# Designing a minibinder against MipA

The starting design was a 64-residue, three-helix minibinder set against strands and loops of the structural protein MipA from an unclassified Oleiphilus. All structures here were predicted, and every binding outcome was computed from them rather than measured.

Target sequence: MNKIQICVLLATLLNTASAFADLEGKKPRPQGWFWGFGAGYTESIYEGKGNEFIPIPAIGYIGESLEFYGPFGSYKFVKDGPFSARARLAVRFDGYEAEDSASLSGMDDRDRTIDGGLVFGYQPKDVARFEFSYMHDVLSKHKGSETSFQISRQFNRGPFFFVPEVSVHYLSANLIDYYYGVKESEATANRAAYSAKSGLSYRADLNFSTPILFGGFTRIDLGYVWYANEISDSPIVDETEGYNIRFAWTRFF

Starting binder sequence: MEEVDEDMLEALYAVKKYNSGYYDSIEERSRQTAMILYDPYEYMGDDDLDYEELLEVAKEVFAE

Here is the predicted structure of the unmutated complex.
């Protein structure tokens, strides 16, 4: 469940287009509502749990400061040359129910949540985009945080756009422990209690997009994650790496 | 800047060739296409990218 990646890629494209409203002579960016469809396919990290396919009808908005797409939204409150700052809210789709596999039997469920925080961007001309973010749980589920740093750059060739991205994600101990820990009361002979520490995960993503299909904008994202050792060491996790594929098609109203 | 302009024109001509029949008018096709293309070309760091100029270029391409 990596819908955060679709929103980050879309938000990154939208963030670079936000107008410098206080600059004389700079025309405002176009603003509007859009609609479309998306889907994601992701490999489950949890032992015995099947891969997930999530179809998404999409409605979103892009404007000077406000952007949202489905379960993700942001508000840009600073834009000063190549620098930006925004507030972000995003649904975190991590979690499981005990019924999702035999290996999870007897676990308490782990809930999805909403993370909220700040994102700082730096995009010098003709170099790359750099982002630093700090997100904290706002619904008291994992009660932790994720601090991220990402580098991306867009390459255009005719009607085709490519955005390679690499990122590092520092996950707090509370976050990892909530989703990947095993309480003493949940332990069995085949599933030891496990209390996780903070850790680093790494991602590489490639977004491909084009405006030449079906009267709208088509995006495909290929993602790959190297999970923190503290995640992959969990008794309920049987992967050290994972992949996801995301698709979206959108059109402005 | 000229290479970006060449890529943008190539994208517009590709839309003209491969993405027709989905729009009620040249004005709507131009608006949709310019809104889509604004972000990719703004991302390349052209702080002077002007949506209204992009829209006018799209109208010229689609009217040919």
């Amino acid at each position: 469940m990596n819908k955060i990646q679709i929103c980050v890629l879309l938000a990154t494209l939208l963030n670079t287009a936000s107008a410098f409203a206080d600059l004389e002579g700079k025309k405002p960016r176009p603003q509007g509502w859009f609609w479309g469809f998306g889907a994601g396919y992701t490999e489950s990290i949890y032992e015995g749990k099947g891969n997930e396919f999530i179809p998404i009808p999409a409605i979103g908005y892009i404007g000077e400061s406000l952007e949202f797409y489905g379960p993700f939204g942001s508000y840009k409150f600073v834009k000063d040359g190549p620098f930006s700052a925004r507030a972000r809210l995003a649904v975190r789709f991590d979690g499981y129910e005990a019924e999702d596999s035999a290996s999870l039997s007897g676990m308490d469920d782990r809930d999805r949540t909403i993370d909220g925080g700040l994102v700082f961007g730096y995009q010098p001309k003709d170099v790359a985009r750099f982002e630093f973010s700090y997100m904290h749980d706002v619904l008291s589920k994992h009660k932790g945080s994720e601090t991220s740093f990402q580098i991306s750059r867009q390459f255009n060739r005719g009607p085709f756009f490519f955005v390679p991205e690499v990122s590092v994600h520092y996950l707090s101990a509370n976050l990892i422990d909530y989703y990947y820990g095993v309480k003493e009361s949940e332990a069995t002979a085949n599933r030891a209690a496990y209390s996780a520490k903070s850790g680093l995960s790494y991602r590489a993503d490639l977004n491909f997009s084009t405006p030449i299909l079906f009267g709208g904008f088509t995006r495909i994202d290929l993602g790959y994650v190297w999970y923190a050792n503290e995640i992959s060491d969990s008794p309920i996790v049987d992967e050290t790496e994972g992949y996801n594929i995301r698709f979206a098609w959108t059109r402005f109203f | 800047m000229e290479e970006v302009d060449e890529d943008m024109l190539e994208a517009l001509y590709a839309v003209k060739k491969y993405n027709s029949g989905y729009y009620d008018s040249i004005e709507e096709r131009s608006r949709q296409t310019a809104m889509i293309l604004y972000d990719p070309y703004e991302y390349m760091g052209d702080d002077d990218l002007d949506y209204e100029e992009l829209l006018e270029v799209a109208k010229e391409v689609f009217a040919e």

Helix 1 of the binder rested Ala11 and Ala14 on target Pro159, and the following loop ran along target residues Pro211 to Gly215. Helix 2 supplied much of the interface, with Ile36 against target Pro211 and Phe217 and Asp39 in a salt bridge with target Arg29. Each round was compared with the baseline, the best design up to that point.

1. In the modelled complex, the E42V variant bound about as favorably as the baseline. Glu42, on helix 2, had no consistent partner, and valine only grazed target Gln123, so little seemed to be gained or lost there. Glutamate was retained.

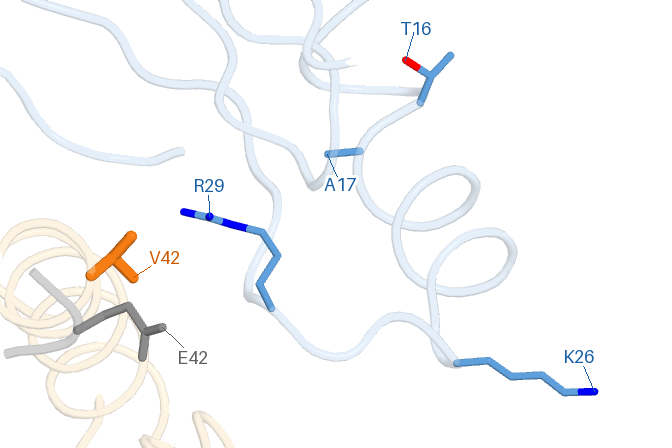
E42V near target Lys26 and Arg29, with the old side chain gray, the new one orange and target residues blue. Throughout, dashed lines are the polar contacts of just the one model drawn; the text counts only contacts that most of the models share.

2. Predicted affinity following P40Q turned out higher. Like proline, glutamine lay against target Phe161 and hydrogen-bonded through its backbone to Gln154, but it also reached Phe217. Nearby, binder Glu42 gained a salt bridge to target Arg29. The longer reach may have helped, as may removing a proline from helix 2. P40Q entered the baseline.

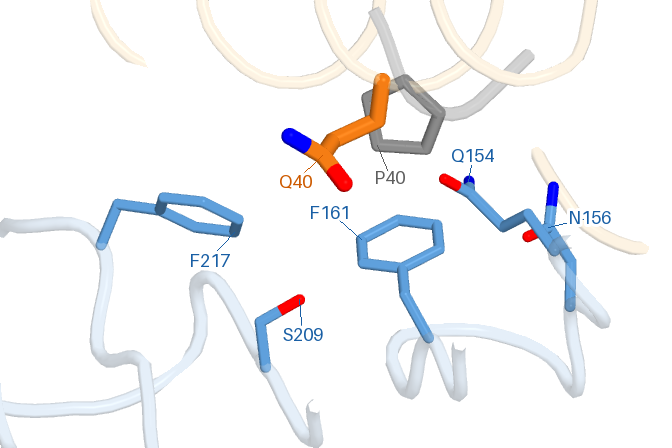
P40Q with target Gln154, Asn156, Phe161 and Phe217.

3. With N19D, Y43R and M44Q together, computed binding got better. In the binder's loop, Asp19 kept hydrogen bonds to the backbone of target Phe214 and Gly215 but lost that to Pro211. On helix 2, Arg43 traded tyrosine's packing against target Arg129, Gln154 and Val163 for a salt bridge with Glu67. Gln44 stayed against target Gln154, as methionine had, and bonded to the backbone of Asn156, while binder Gln40 gained hydrogen bonds to both. This polar network plausibly helped, though no substitution can be credited alone. All three were carried forward.

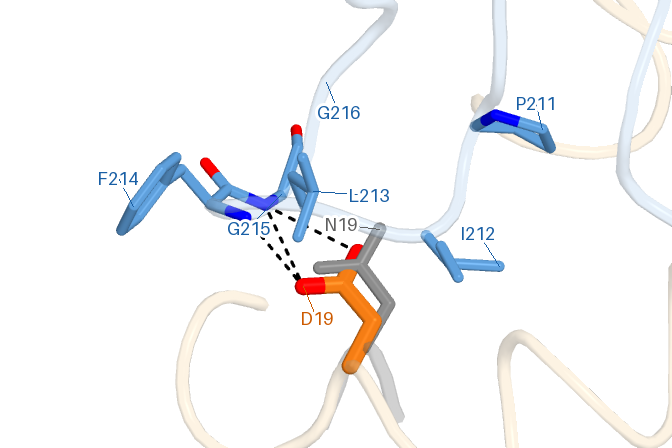
N19D beside the target loop from Pro211 to Gly216.

4. The variant combining E10D, A11I and A14I was predicted to bind far less favorably than the baseline. On helix 1, the shorter Asp10 lost target Gly158, while both isoleucines still met Pro159. Binder Asp7 and Val15 also lost contacts, suggesting that the branched side chains crowded a close approach, although the aspartate could share the blame. The set was dropped.

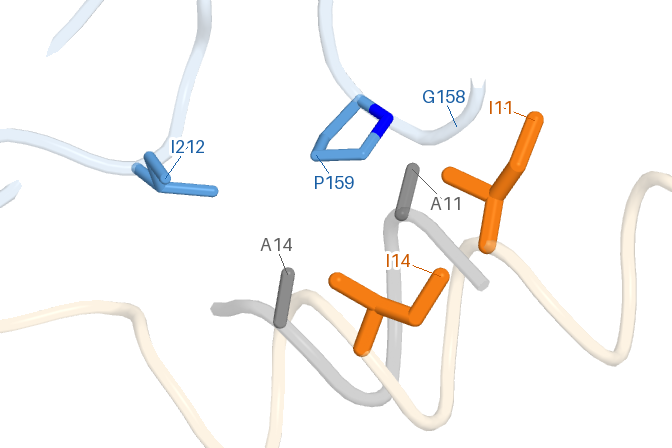
A11I and A14I with target Gly158, Pro159 and Ile212.

5. Modelled affinity after Q40L came out lower. Leucine preserved the contacts with target Phe161 and Phe217 but gave up the side-chain hydrogen bond to Gln154 and the backbone bond to Asn156. Covering the aromatic rings was apparently only part of glutamine's contribution, and Gln40 stayed.

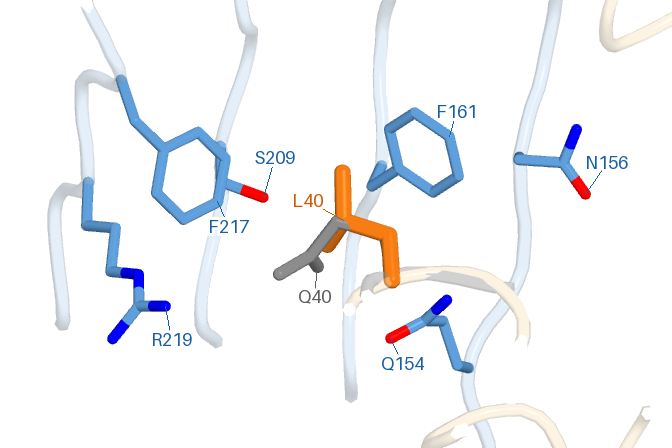
Q40L among target Gln154, Asn156, Phe161 and Phe217.

6. When it came to I36Y, predicted binding got much worse. Ile36, on helix 2, had fitted against target Pro211 and Phe217, whereas tyrosine held only Phe217. The large ring was probably a poor match for this hydrophobic spot, and a new salt bridge from binder Asp24 to target Arg251 did not compensate. Isoleucine was kept.

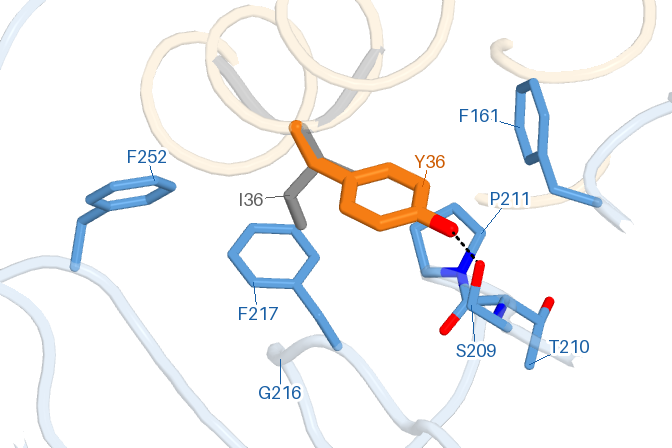
I36Y with target Pro211, Phe217 and Phe252.

7. The Q40N variant was computed to bind less favorably than the baseline. Asparagine hydrogen-bonded to target Gln154 and Asn156 and still touched Phe161, but it lost Phe217 and the backbone bond to Asn156. Taken with leucine, this suggested that the position benefits from both length and an amide. Glutamine, which has both, remained.

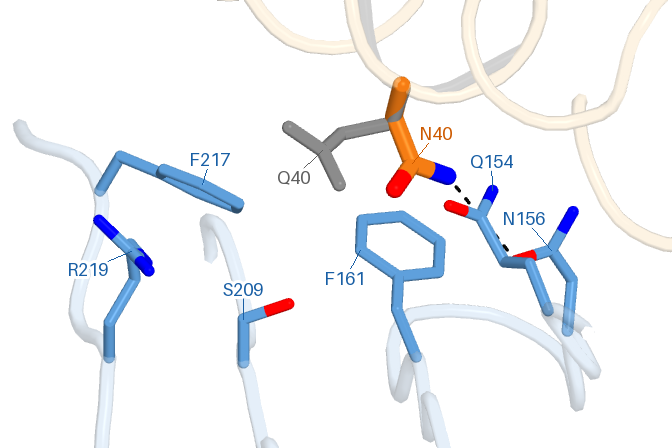
Q40N alongside target Gln154, Asn156, Phe161 and Phe217.

8. Expected affinity following D48N was essentially unchanged. Neither side chain at this binder loop position engaged the target persistently, so its charge seemed unimportant. The baseline stood.

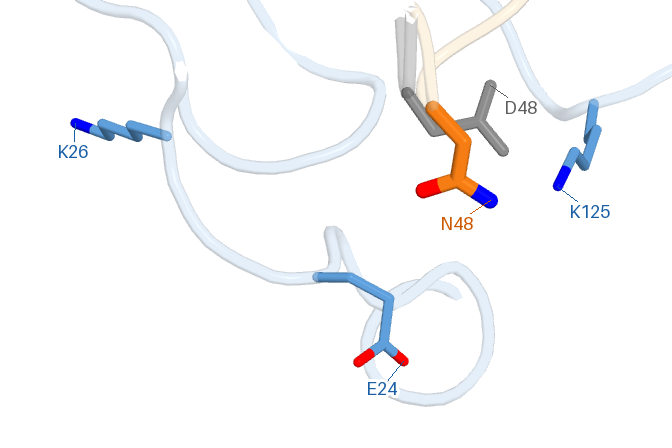
D48N with target Glu24, Lys26 and Lys125.

9. With Q44Y, modelled binding got worse. Tyrosine lay against target Gln154 and Val163 but gave up glutamine's packing and hydrogen bonding with Asn156. Binder Gln40 also lost its bond to that residue. The added aromatic surface apparently could not replace these polar links, and Gln44 was retained.

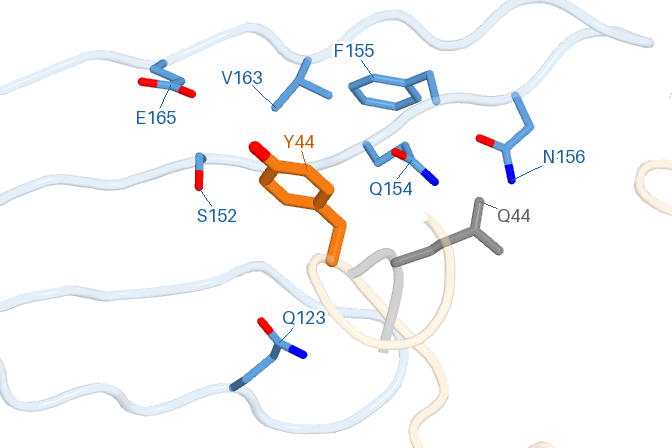
Q44Y near target Gln154, Asn156 and Val163.

10. The variant carrying Y23D, I36S and Y51M was predicted to bind less favorably than the baseline. Asp23, in the binder's loop, lost tyrosine's contacts with target Gly215 and Arg251, and Ser36 kept target Phe217 but lost Pro211. On helix 3, Met51 met target Pro30 just as tyrosine had. Reduced packing at 23 and 36 was a likely cause, but the effects could not be separated. None was adopted.

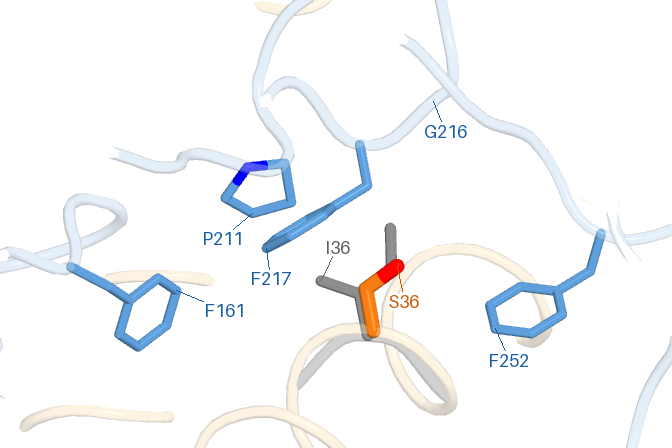
I36S with target Phe161, Pro211 and Phe217.

11. Predicted affinity after V15W, R43Y and L49Y turned out far lower. Trp15 touched target Pro211, as valine had, and the previously unengaged loop position 49 gained a backbone hydrogen bond to target Lys26. Tyr43 returned to target Arg129, Gln154 and Val163 at the cost of the Glu67 salt bridge. The binder also settled differently on the target, perhaps because of tryptophan's bulk or the missing charge pair. The baseline was kept.

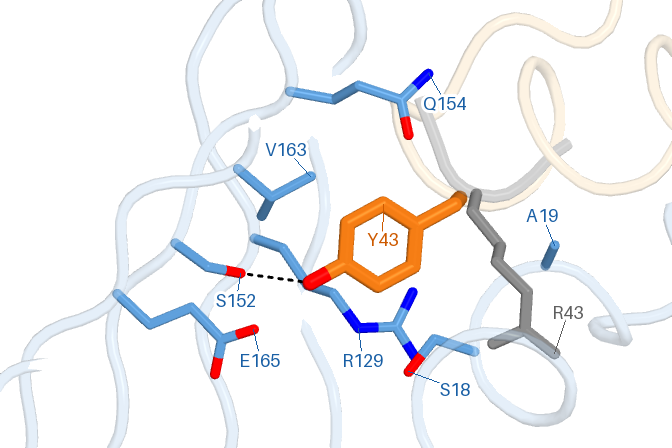
R43Y with target Arg129, Ser152, Gln154 and Val163.

12. As for D47Q, computed binding stayed about where it was. Asp47, in a binder loop, had only brushed target Lys79, and glutamine found no lasting partner. That marginal contact appeared dispensable, and the substitution was not taken up.

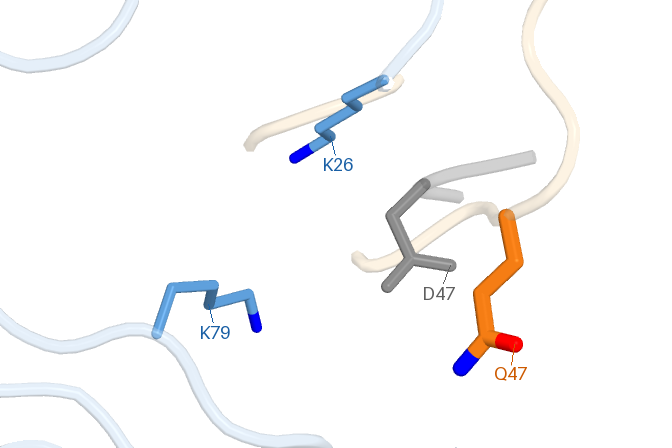
D47Q with target Lys26 and Lys79.

13. The variant with D7N, R31S and D48H was predicted to bind about as favorably as the baseline. On helix 1, Asn7 kept the hydrogen bond to the backbone of target Gly158 but no longer rested against it or Arg157. On helix 2, Ser31 lost arginine's bond to the backbone of target Phe253, while position 48 remained unengaged. Binder Asp19 lost contacts too, so the contacts did not readily explain the tie. The baseline stood.

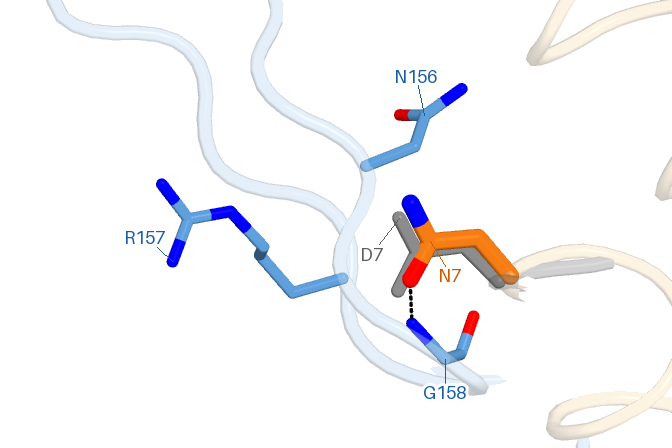
D7N beside target Asn156, Arg157 and Gly158.

14. Computed affinity following D19Q, Q32N and R43Y came out much lower. Gln19 hydrogen-bonded to the backbone of target Pro211 instead of Phe214 and Gly215, while Asn32, on helix 2, preserved glutamine's contacts with target Phe252. Tyr43 again forfeited the bridge to target Glu67, and the binder again moved. The parallel with round 11 cast suspicion on R43Y, though neither round isolated it. All three were discarded.

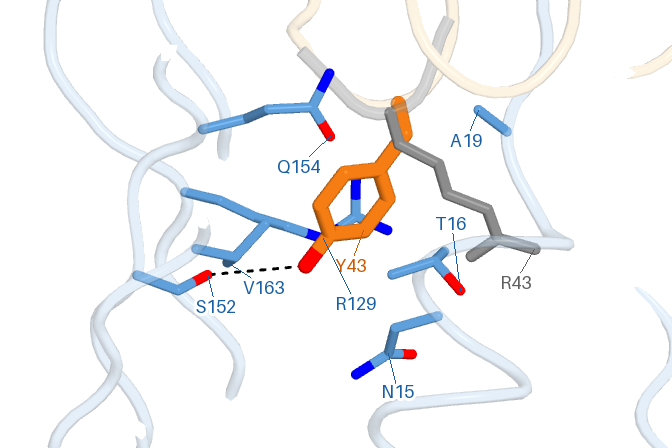
R43Y near target Arg129, Ser152, Gln154 and Val163.

15. With E42N, predicted binding got worse. The salt bridge to target Arg29 became a hydrogen bond, and binder Gln40 and Gln44 lost bonds to target Asn156. Valine had been tolerated here in round 1, but that was before the bridge formed, so the charge probably mattered only once it had a partner. Glu42 stayed.

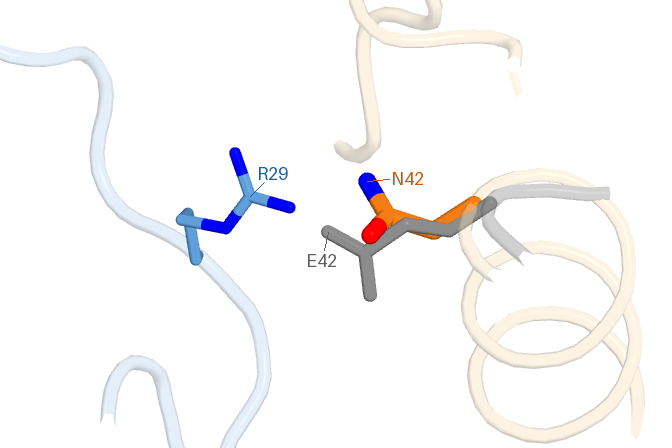
E42N with target Arg29.

16. In the modelled complex, the Y18M variant bound about as favorably as the baseline. At the end of helix 1, methionine sat against target Ile212, which tyrosine had only skimmed. Neighboring Asp19 lost contacts with the same target loop, possibly cancelling the gain. Tyrosine was retained.

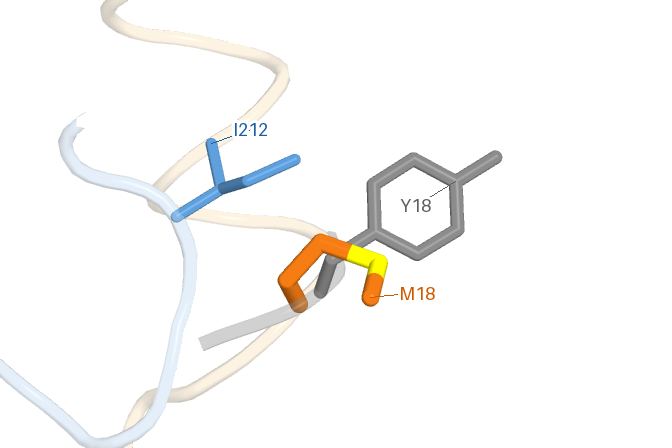
Y18M with target Ile212.

The best design overall came from round 3 and carried N19D, P40Q, Y43R and M44Q. It was predicted to bind far better than the start, with a confidently modelled interface.

Final binder sequence: MEEVDEDMLEALYAVKKYDSGYYDSIEERSRQTAMILYDQYERQGDDDLDYEELLEVAKEVFAE

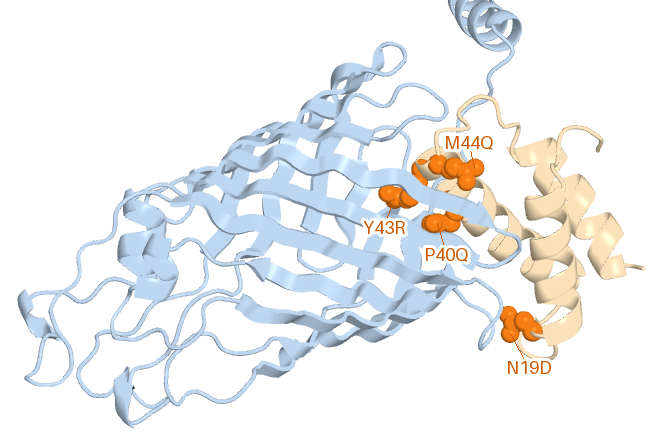
The whole final complex, with the target pale blue, the binder pale orange and side chains that differ from the start as orange spheres.

Against MipA, the predictions favored a second helix that combined hydrophobic fit with polar links. Binder position 36 did best as a medium-sized aliphatic residue against target Pro211 and Phe217. Glutamine suited position 40, reaching target Phe161 and Phe217 while hydrogen-bonding to Gln154, and also position 44, where it engaged target Asn156. The preferred charges were complementary, with an acid at 42 joining Asp39 opposite target Arg29 and, on evidence from combined substitutions only, arginine at 43 opposite target Glu67.

With the same caveat, the predictions favored small binder residues at 11 and 14 against target Pro159, valine at 15, and Asp19 and Tyr23 along the target loop around Gly215. Binder positions 18, 47 and 48 were indifferent to the changes tried. The models argued against tyrosine at 36 or 44, a shorter or nonpolar side chain at 40, removal of the paired charges at 42 and 43, and probably extra bulk where helix 1 met the target's prolines.